# Mutations in a minibinder against an HTH hxlR-type domain-containing protein

The target was an HTH hxlR-type domain-containing protein from Hyphomicrobiales, or possibly one domain of it.

Target sequence: MENQTMADGEINMHEEMRRAFALLSGKWKLEIMWLLHQRIHRFGELRKAIPGITQHMLTAQLRELEADGLVSRTIFAEVPPRVEYEITQKARGLGPTMEALTAWWNEYGKSVPVKPSTRGRKARDG

Starting binder sequence: SLDMEAVYEGLSIKADDVTIYAETEEEVDDAIREIEEIIRAVEKRRDELRREGGDKLKEADMLQRYIERYEEIIRLLRRKKEEVRRREQ

A model of the two together, with the target as the first chain:
């Protein structure tokens, strides 16, 4: 789609909306944020609480959430040293948005078919 | 074998052959990076305590011991990473 006639402000709005949705696009980000909304966690606690997540994936998701300002990572240089993760005030601000999305999904989402995981069948049988 | 969970709870990789052998080269790199960040924070606090002196020196010495242990873990992880690379060739 060509946007040559749109003002810079209008183009920026569409791009900003795409960036906003991308913030939550990681496979485990919603689960991580939900857990951290309940309380502060250490890394091992998060890994144990999310079945199927690998150490690499949890590390990567946390780094992205941290970079986006949604999770705060604090290193306490006490004896022994300790690392904690906490949801930020910015992430708490998503609450009303997630509530609205949930309400919309509750009304309309049950009519959306759940697709089984198929690896793309090669041929159609008549 | 060195148990990294006892050293850094947020890291579930064991530094011995079992943990690293079961995980990817990327997970070894992630572990090193995370431990290096901890070392920097602990070193900063150790230096602050040393400047304060007095009854703070005991805590600084304890932090120094953790720094040395973390550095040893990083050396083991680097060695393990090189072993994995050689096997893949």
């Amino acid at each position: 789609m060509e946007n040559q006639t749109m003002a810079d402000g209008e183009i920026n709005m569409h791009e900003e909306m795409r960036r906003a949705f991308a913030l939550l696009s990681g496979k485990w980000k919603l689960e991580i944020m939900w857990l951290l909304h309940q309380r502060i966690h250490r890394f091992g606690e998060l890994r144990k609480a999310i079945p199927g997540i690998t150490q690499h994936m949890l590390t990567a998701q946390l780094r992205e959430l941290e970079a986006d300002g949604l999770v705060s990572r604090t290193i306490f240089a006490e004896v022994p040293p300790r690392v904690e993760y906490e949801i930020t005030q910015k992430a708490r601000g998503l609450g009303p948005t997630m509530e609205a999305l949930t309400a919309w999904w509750n009304e309309y989402g049950k009519s959306v078919p759940v697709k089984p995981s198929t690896r793309g069948r090669k041929a159609r049988d008549g | 074998s060195l148990d990294m969970e006892a050293v850094y709870e947020g890291l579930s990789i064991k530094a011995d052959d079992v943990t690293i052998y079961a995980e990817t080269e990327e997970e070894v790199d992630d572990a090193i990076r995370e431990i290096e960040e901890i070392i920097r924070a602990v070193e900063k606090r150790r230096d602050e305590l040393r400047r304060e002196g007095g009854d703070k020196l005991k805590e600084a010495d304890m932090l120094q011991r953790y720094i040395e242990r973390y550095e040893e873990i990083i050396r083991l992880l680097r060695r393990k990473k090189e072993e994995v690379r050689r096997r893949e060739q």

All structures and outcomes described here were predicted by computation, and none was measured in an experiment.

## p.Glu27Lys and p.Arg45Lys

The first mutant combined p.Glu27Lys and p.Arg45Lys in the binder's first helix, and it ranked far worse than the starting design. Glu27 had rested against target His56, and Arg45 against target Ala77. With both lysines present, the binder could not be placed reliably on the target. One mutation reversed a charge, while the other exchanged a flat guanidinium group for a small amino group, and either could have been responsible. The starting design remained the template, the best design so far and the basis for the next mutant.

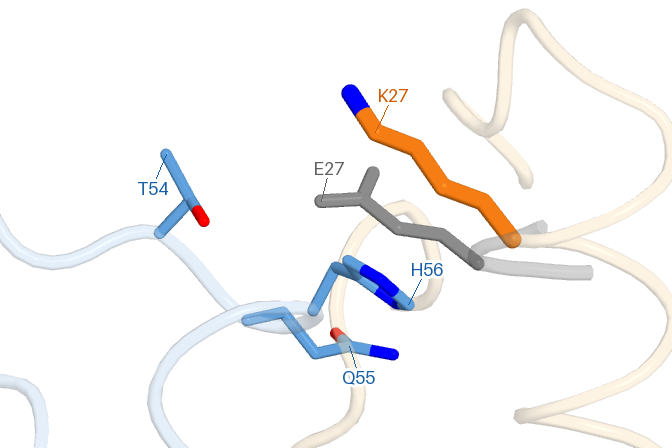
The p.Glu27Lys mutant is laid onto the earlier pose, with the old side chain in gray, the new one in orange and target Thr54, Gln55 and His56 in blue. These views use one predicted model apiece and draw its polar contacts as dashes; the text counts only contacts that most of the models share.

## p.Leu11Val and p.Ser12Arg

Together, p.Leu11Val and p.Ser12Arg in the second strand were predicted to be harmless, though no improvement. Neither position made a lasting contact with the target before or after, which may explain why a smaller aliphatic group and an added charge were tolerated even as the binder shifted. The template was unchanged.

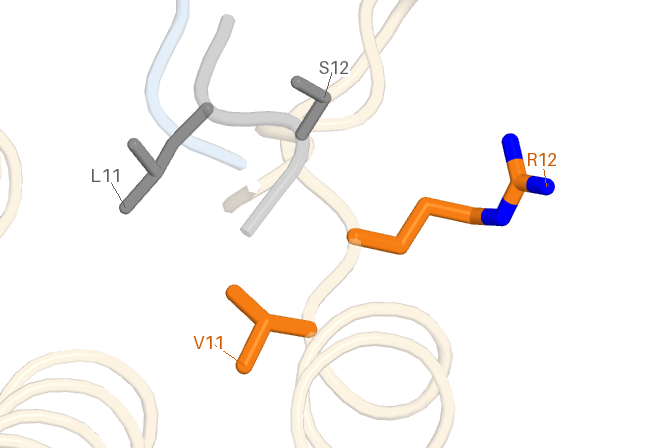
The mutations p.Leu11Val and p.Ser12Arg are shown with the old binder laid onto the new pose.

## p.Arg33Tyr

With p.Arg33Tyr in the first helix, the ranking stayed about the same. The pose moved, but neither arginine nor tyrosine engaged the target steadily, so trading a positive charge for an aromatic ring apparently mattered little. The mutation was not kept.

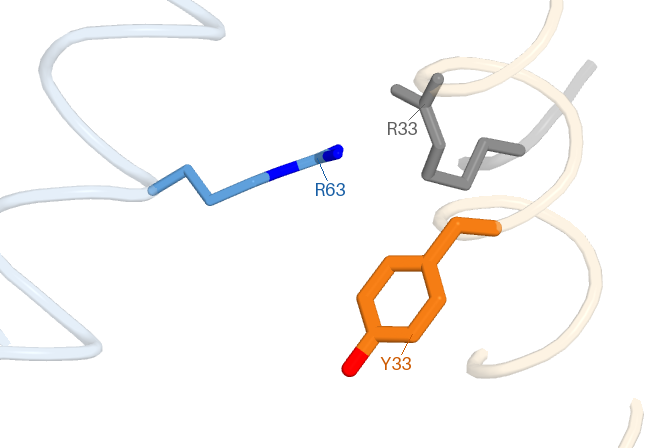
The site of p.Arg33Tyr is shown with target Arg63.

## p.Arg45Trp

Further along that helix, p.Arg45Trp was predicted to destabilize the complex severely. Arginine had lain against Ala77 in a target loop, whereas the mutant had no dependable bound arrangement. A rigid, bulky indole may have fitted poorly where a flexible chain had served, or the guanidinium group itself may have mattered. The latter would also fit the earlier lysine double mutant. Arg45 was retained.

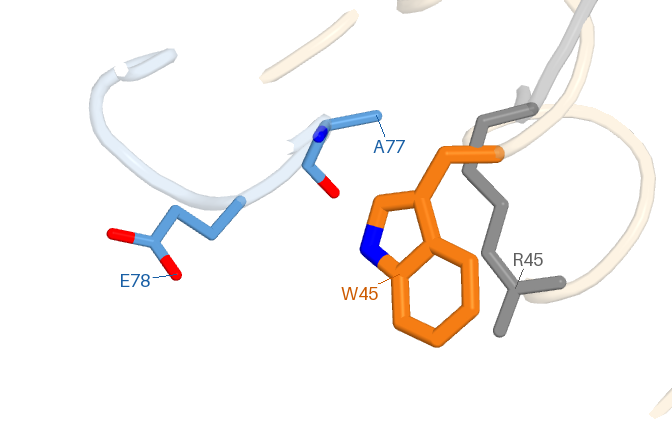
The site of p.Arg45Trp is shown with target Ala77 and Glu78.

## p.Glu9Pro

The mutation p.Glu9Pro, in the loop between the binder's first two strands, was predicted to stabilize the complex. Glutamate had leaned on target Arg42. In the mutant the binder repositioned, Pro9 settled against Phe43 and Thr59 in the target's helices, and binder Val7 reached target Gly44.

Proline restricts the backbone and presents a compact nonpolar ring. Both properties plausibly suited a turn lying against an aromatic ring and a threonine. This mutant became the template.

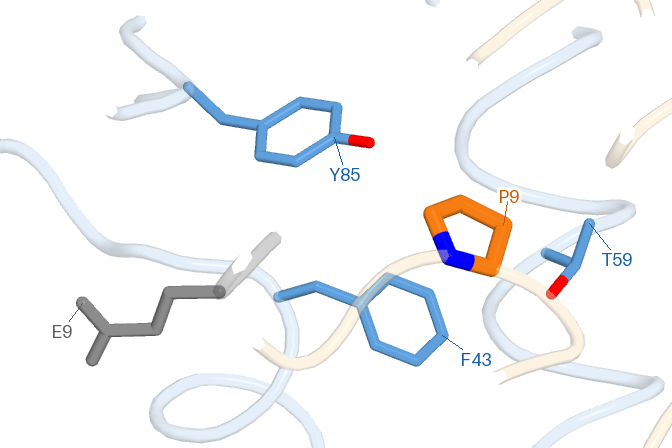
The mutation p.Glu9Pro is shown with target Phe43, Thr59 and Tyr85, the old binder being laid onto the new pose.

## p.Pro9Ile and p.Glu37Phe

Pairing p.Pro9Ile in the loop with p.Glu37Phe in the first helix was predicted to be very harmful. In the template, Pro9 touched target Phe43 and Thr59, and Glu37 formed a salt bridge with target Arg73. No trustworthy pose emerged for the mutant. Isoleucine preserved nonpolar character without proline's backbone constraint, and phenylalanine could not form a salt bridge, but the two effects could not be separated. Both mutations were dropped.

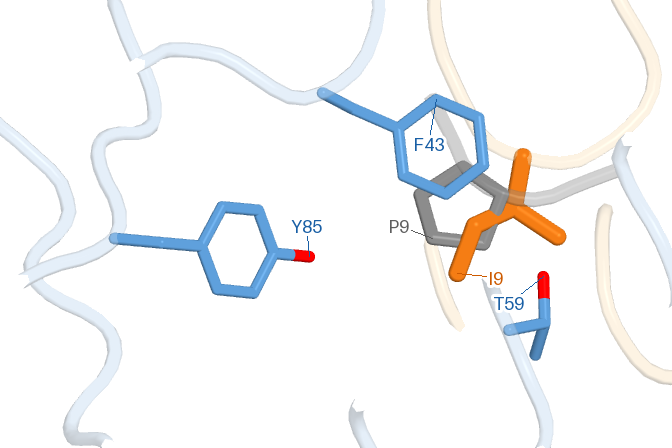
The site of p.Pro9Ile is shown with target Phe43, Thr59 and Tyr85.

## p.Asp3Glu

Near the binder's amino terminus, the loop mutation p.Asp3Glu was predicted to be neutral. Aspartate had only grazed target Pro80, and the longer glutamate found no regular partner.

The binder nevertheless moved. Its Ser12 gained a hydrogen bond to target Gln55, its Asp16 met target Pro80, and its Asp17 formed a salt bridge with target Arg42. In exchange, binder Val7 left target Gly44, binder Pro9 left target Phe43, and binder Glu34 lost a salt bridge with target Arg73. The gains and losses may have roughly cancelled, and the template kept Asp3.

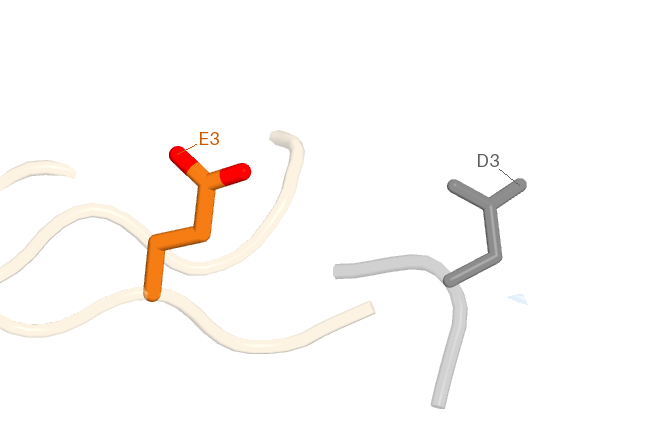
The mutation p.Asp3Glu is shown with the old binder laid onto the new pose.

## p.Val7Glu

A mutant carrying p.Val7Glu in the first strand ranked better. Valine had touched only target Gly44. Glutamate kept that contact, extended along target Phe43 and Arg47, and formed a salt bridge with the arginine. Its advantage probably came from reach and charge together, since its methylene groups could lie along the target helix while its carboxylate met a positive partner. Glu7 joined Pro9 in the template.

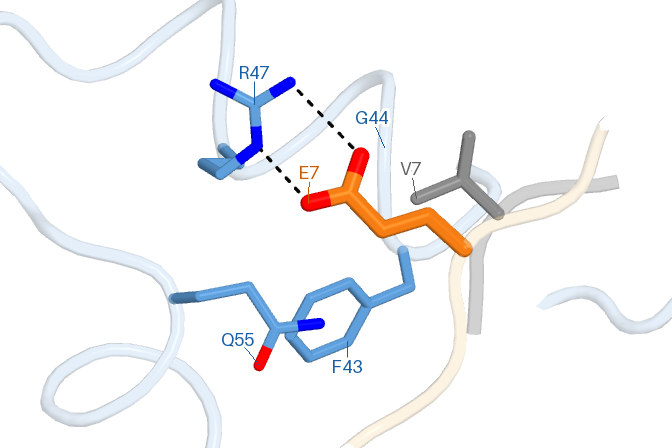
The site of p.Val7Glu is shown with target Phe43, Gly44, Arg47 and Gln55.

## p.Glu7Tyr

At the same position, p.Glu7Tyr was predicted to be harmful. Tyrosine still covered target Phe43 and Gly44, but both the packing and the salt bridge with target Arg47 disappeared. This suggested that pairing with the arginine was worth more than a large side chain on the neighbouring surface. Glu7 stayed.

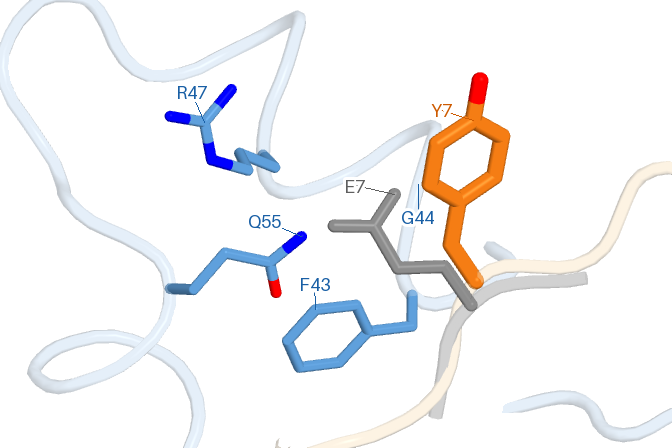
The site of p.Glu7Tyr is shown with target Phe43, Gly44, Arg47 and Gln55.

## p.Ser12Leu

The second-strand mutation p.Ser12Leu ranked worse than the template. Serine had made no persistent contact, whereas leucine lay against target Gln55 in an altered pose. Binder Asp16 now touched target Pro80, and binder Asp17 packed and formed a salt bridge with target Arg42. However, binder Glu7 lost its contact with target Gly44 and its salt bridge with target Arg47, and binder Pro9 parted from target Phe43. The new contacts apparently did not repay those lost, and the mutation was set aside.

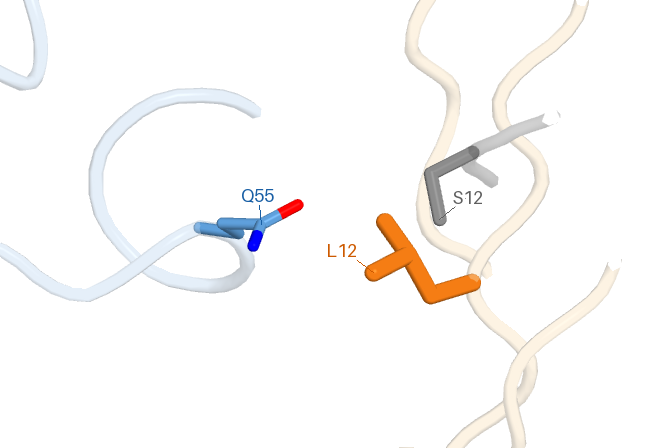
The mutation p.Ser12Leu is shown with target Gln55, the old binder being laid onto the new pose.

## p.Tyr8Lys

Introducing p.Tyr8Lys into the first strand left the ranking essentially unchanged. Tyr8 had made a backbone hydrogen bond to target Gln55 and rested on target Val83, and lysine maintained neither interaction. As the binder shifted, its Ser12 hydrogen-bonded to target Gln55, its Asp17 paired with target Arg42, and its Lys14 came near the like-charged target Arg47.

Binder Glu7 and Pro9 lost the same contacts as in the p.Ser12Leu mutant, this time without a clear penalty. The contacts alone did not account for the difference. The template retained Tyr8.

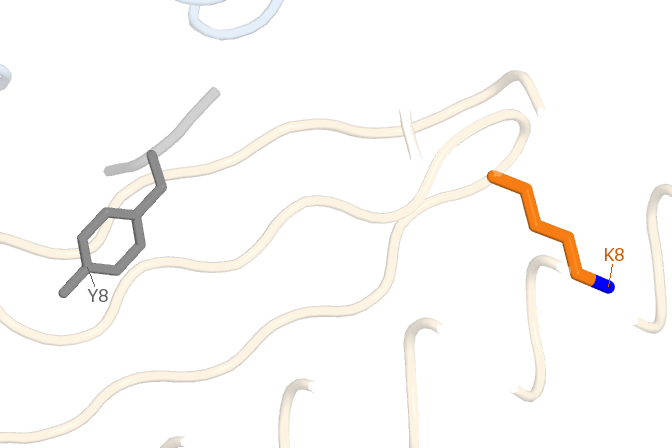
The mutation p.Tyr8Lys is shown with the old binder laid onto the new pose.

## p.Glu7Thr and p.Val84Ile

The combination of p.Glu7Thr in the first strand and p.Val84Ile in the second helix was predicted to destabilize the complex. Short, uncharged threonine kept none of glutamate's contacts with target Phe43, Gly44 and Arg47. The pose changed, separating binder Pro9 from target Phe43 and Thr59 and breaking the salt bridge between binder Asp30 and target Arg63.

Binder position 84 had no stable target contact with either residue. The loss of Glu7 was therefore the likelier cause, although the pair did not isolate it. Neither mutation was carried forward.

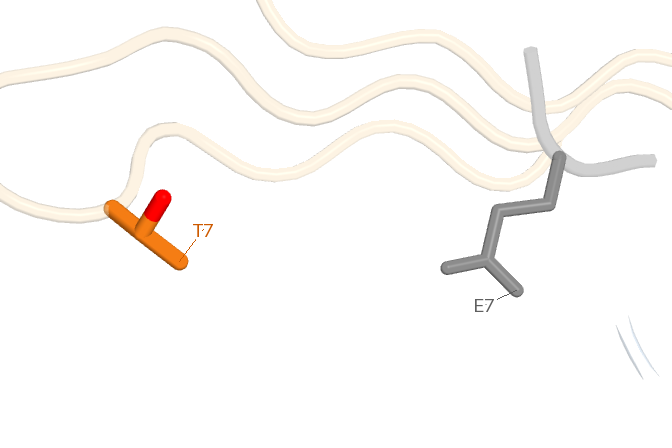
The mutation p.Glu7Thr is shown with the old binder laid onto the new pose.

## p.Leu11Gly

Removing a second-strand side chain through p.Leu11Gly was predicted to be harmful. In this template, Leu11 made a backbone hydrogen bond to target Gln55. With glycine, that bond vanished and the binder moved, costing Glu7 its contact with target Gly44 and its salt bridge with target Arg47, and Pro9 its contact with target Phe43.

Glycine can make the same backbone bond, so the effect was probably indirect, arising from a more flexible strand. Valine, which favors strands, had been tolerated here, albeit in an earlier template and alongside another mutation. Leu11 was kept.

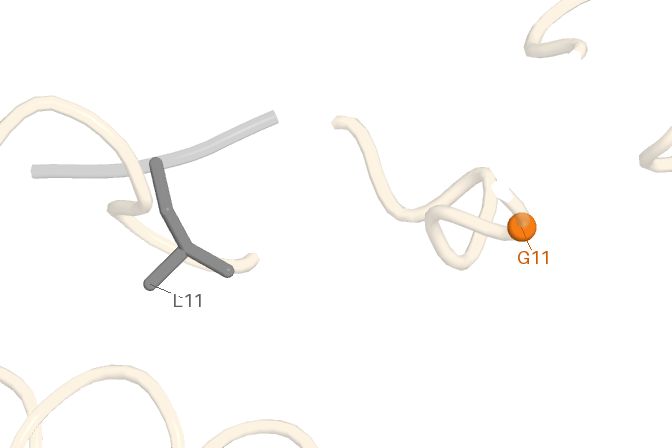
The mutation p.Leu11Gly is shown with the old binder laid onto the new pose.

## p.Tyr70Glu

In the second helix, p.Tyr70Glu ranked worse. Tyrosine had packed against target Pro81, but glutamate made no lasting contact, and binder Leu63 also lost touch with target Val79. Binder Tyr8 gained a hydrogen bond to the backbone of Pro81, and binder Ile38 came against the same proline, apparently without compensating. Aromatic rings pair well with proline, and a carboxylate was probably a poor match for this nonpolar stretch of the target loop. The template stood.

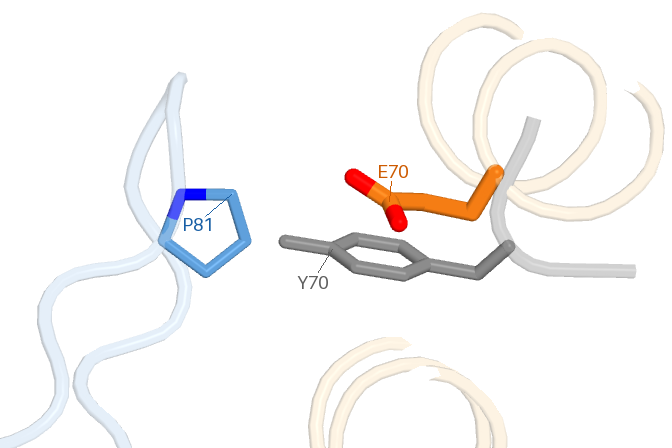
The site of p.Tyr70Glu is shown with target Pro81.

## p.Tyr70Asn

The mutation p.Tyr70Asn was predicted to destabilize the complex greatly. This helix position again lost its contact with target Pro81, while binder Tyr8 and Ile38 made the same new contacts as in the glutamate mutant. Because asparagine is uncharged, the missing aromatic ring was a better common explanation than charge. The contacts did not reveal why asparagine fared worse than glutamate. Tyr70 remained.

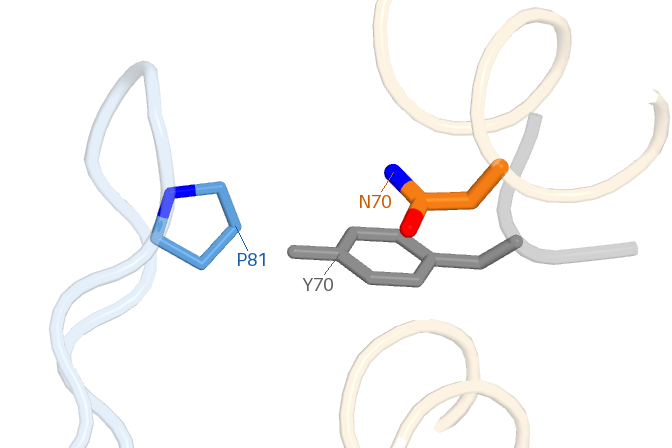
The site of p.Tyr70Asn is shown with target Pro81.

## p.Ala15Gly and p.Ile38Leu

Made together, p.Ala15Gly in a loop and p.Ile38Leu in the first helix were predicted to be helpful. Position 15 had no consistent target contact in either form. Leu38 lay against Ile75 and Val83 on the target's strands, as isoleucine had, while binder Val42 lost its contact with target Ala77.

These contacts offered no clear reason for the gain. Leucine's different branching may have improved the fit, or glycine may have eased the loop, but neither was tested alone. Both entered the template.

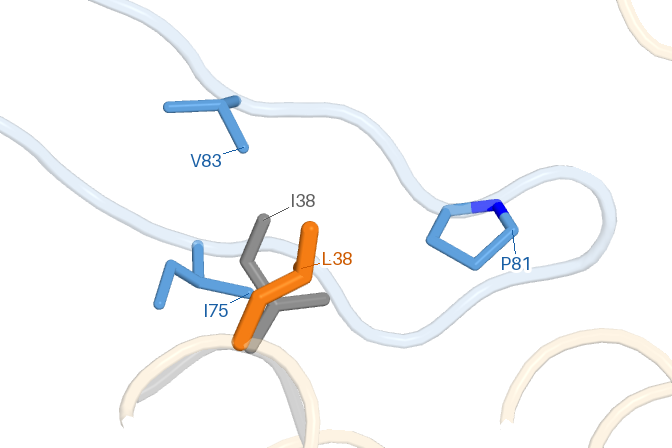
The site of p.Ile38Leu is shown with target Ile75, Pro81 and Val83.

## The resulting design

The best design overall carried p.Val7Glu, p.Glu9Pro, p.Ala15Gly and p.Ile38Leu. It ranked far better than the starting design, and its interface was predicted with confidence.

Final binder sequence: SLDMEAEYPGLSIKGDDVTIYAETEEEVDDAIREIEELIRAVEKRRDELRREGGDKLKEADMLQRYIERYEEIIRLLRRKKEEVRRREQ

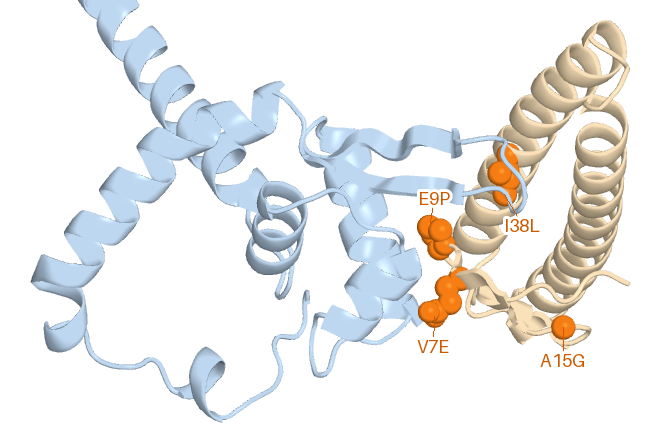
The whole final complex is shown with the target in pale blue, the binder in pale orange and the side chains that differ from the start as orange spheres.

## What the predictions favored

Against the target's helices, the predictions favored glutamate at binder position 7, paired with target Arg47, and proline at position 9, seated on target Phe43 and Thr59. Each was supported by a single mutation. Around them, binder Tyr8, Gly10 and Leu11 made backbone hydrogen bonds to target Gln55, with Gly10 also reaching Thr59. A strand-forming residue seemed preferable at position 11, whereas position 8 tolerated lysine.

Along the binder's first helix, the favored design presented acidic side chains to polar and basic ones. Its Glu27 met target His56, its Asp30 and Glu34 paired with target Arg63, and its Glu37 paired with target Arg73, although none of these was tested alone.

The target's nonpolar strand and loop residues were met mainly by aliphatic and aromatic side chains. Binder Leu38 and Ala41 covered target Ile75, with Leu38 also on Val83, and binder Met62 and Leu63 covered target Val79. Binder Val42, Tyr66 and Tyr70 gathered around target Pro81, with Tyr66 also on Pro80, while binder Arg45 lay against target Ala77.

The predictions disfavored giving up the acid at binder position 7, placing glycine at 11, leucine at 12 or tryptophan at 45, and replacing the aromatic ring at 70 with a smaller polar or charged group. New contacts elsewhere brought no improvement when they came with a shift that drew Glu7 and Pro9 away from their target partners.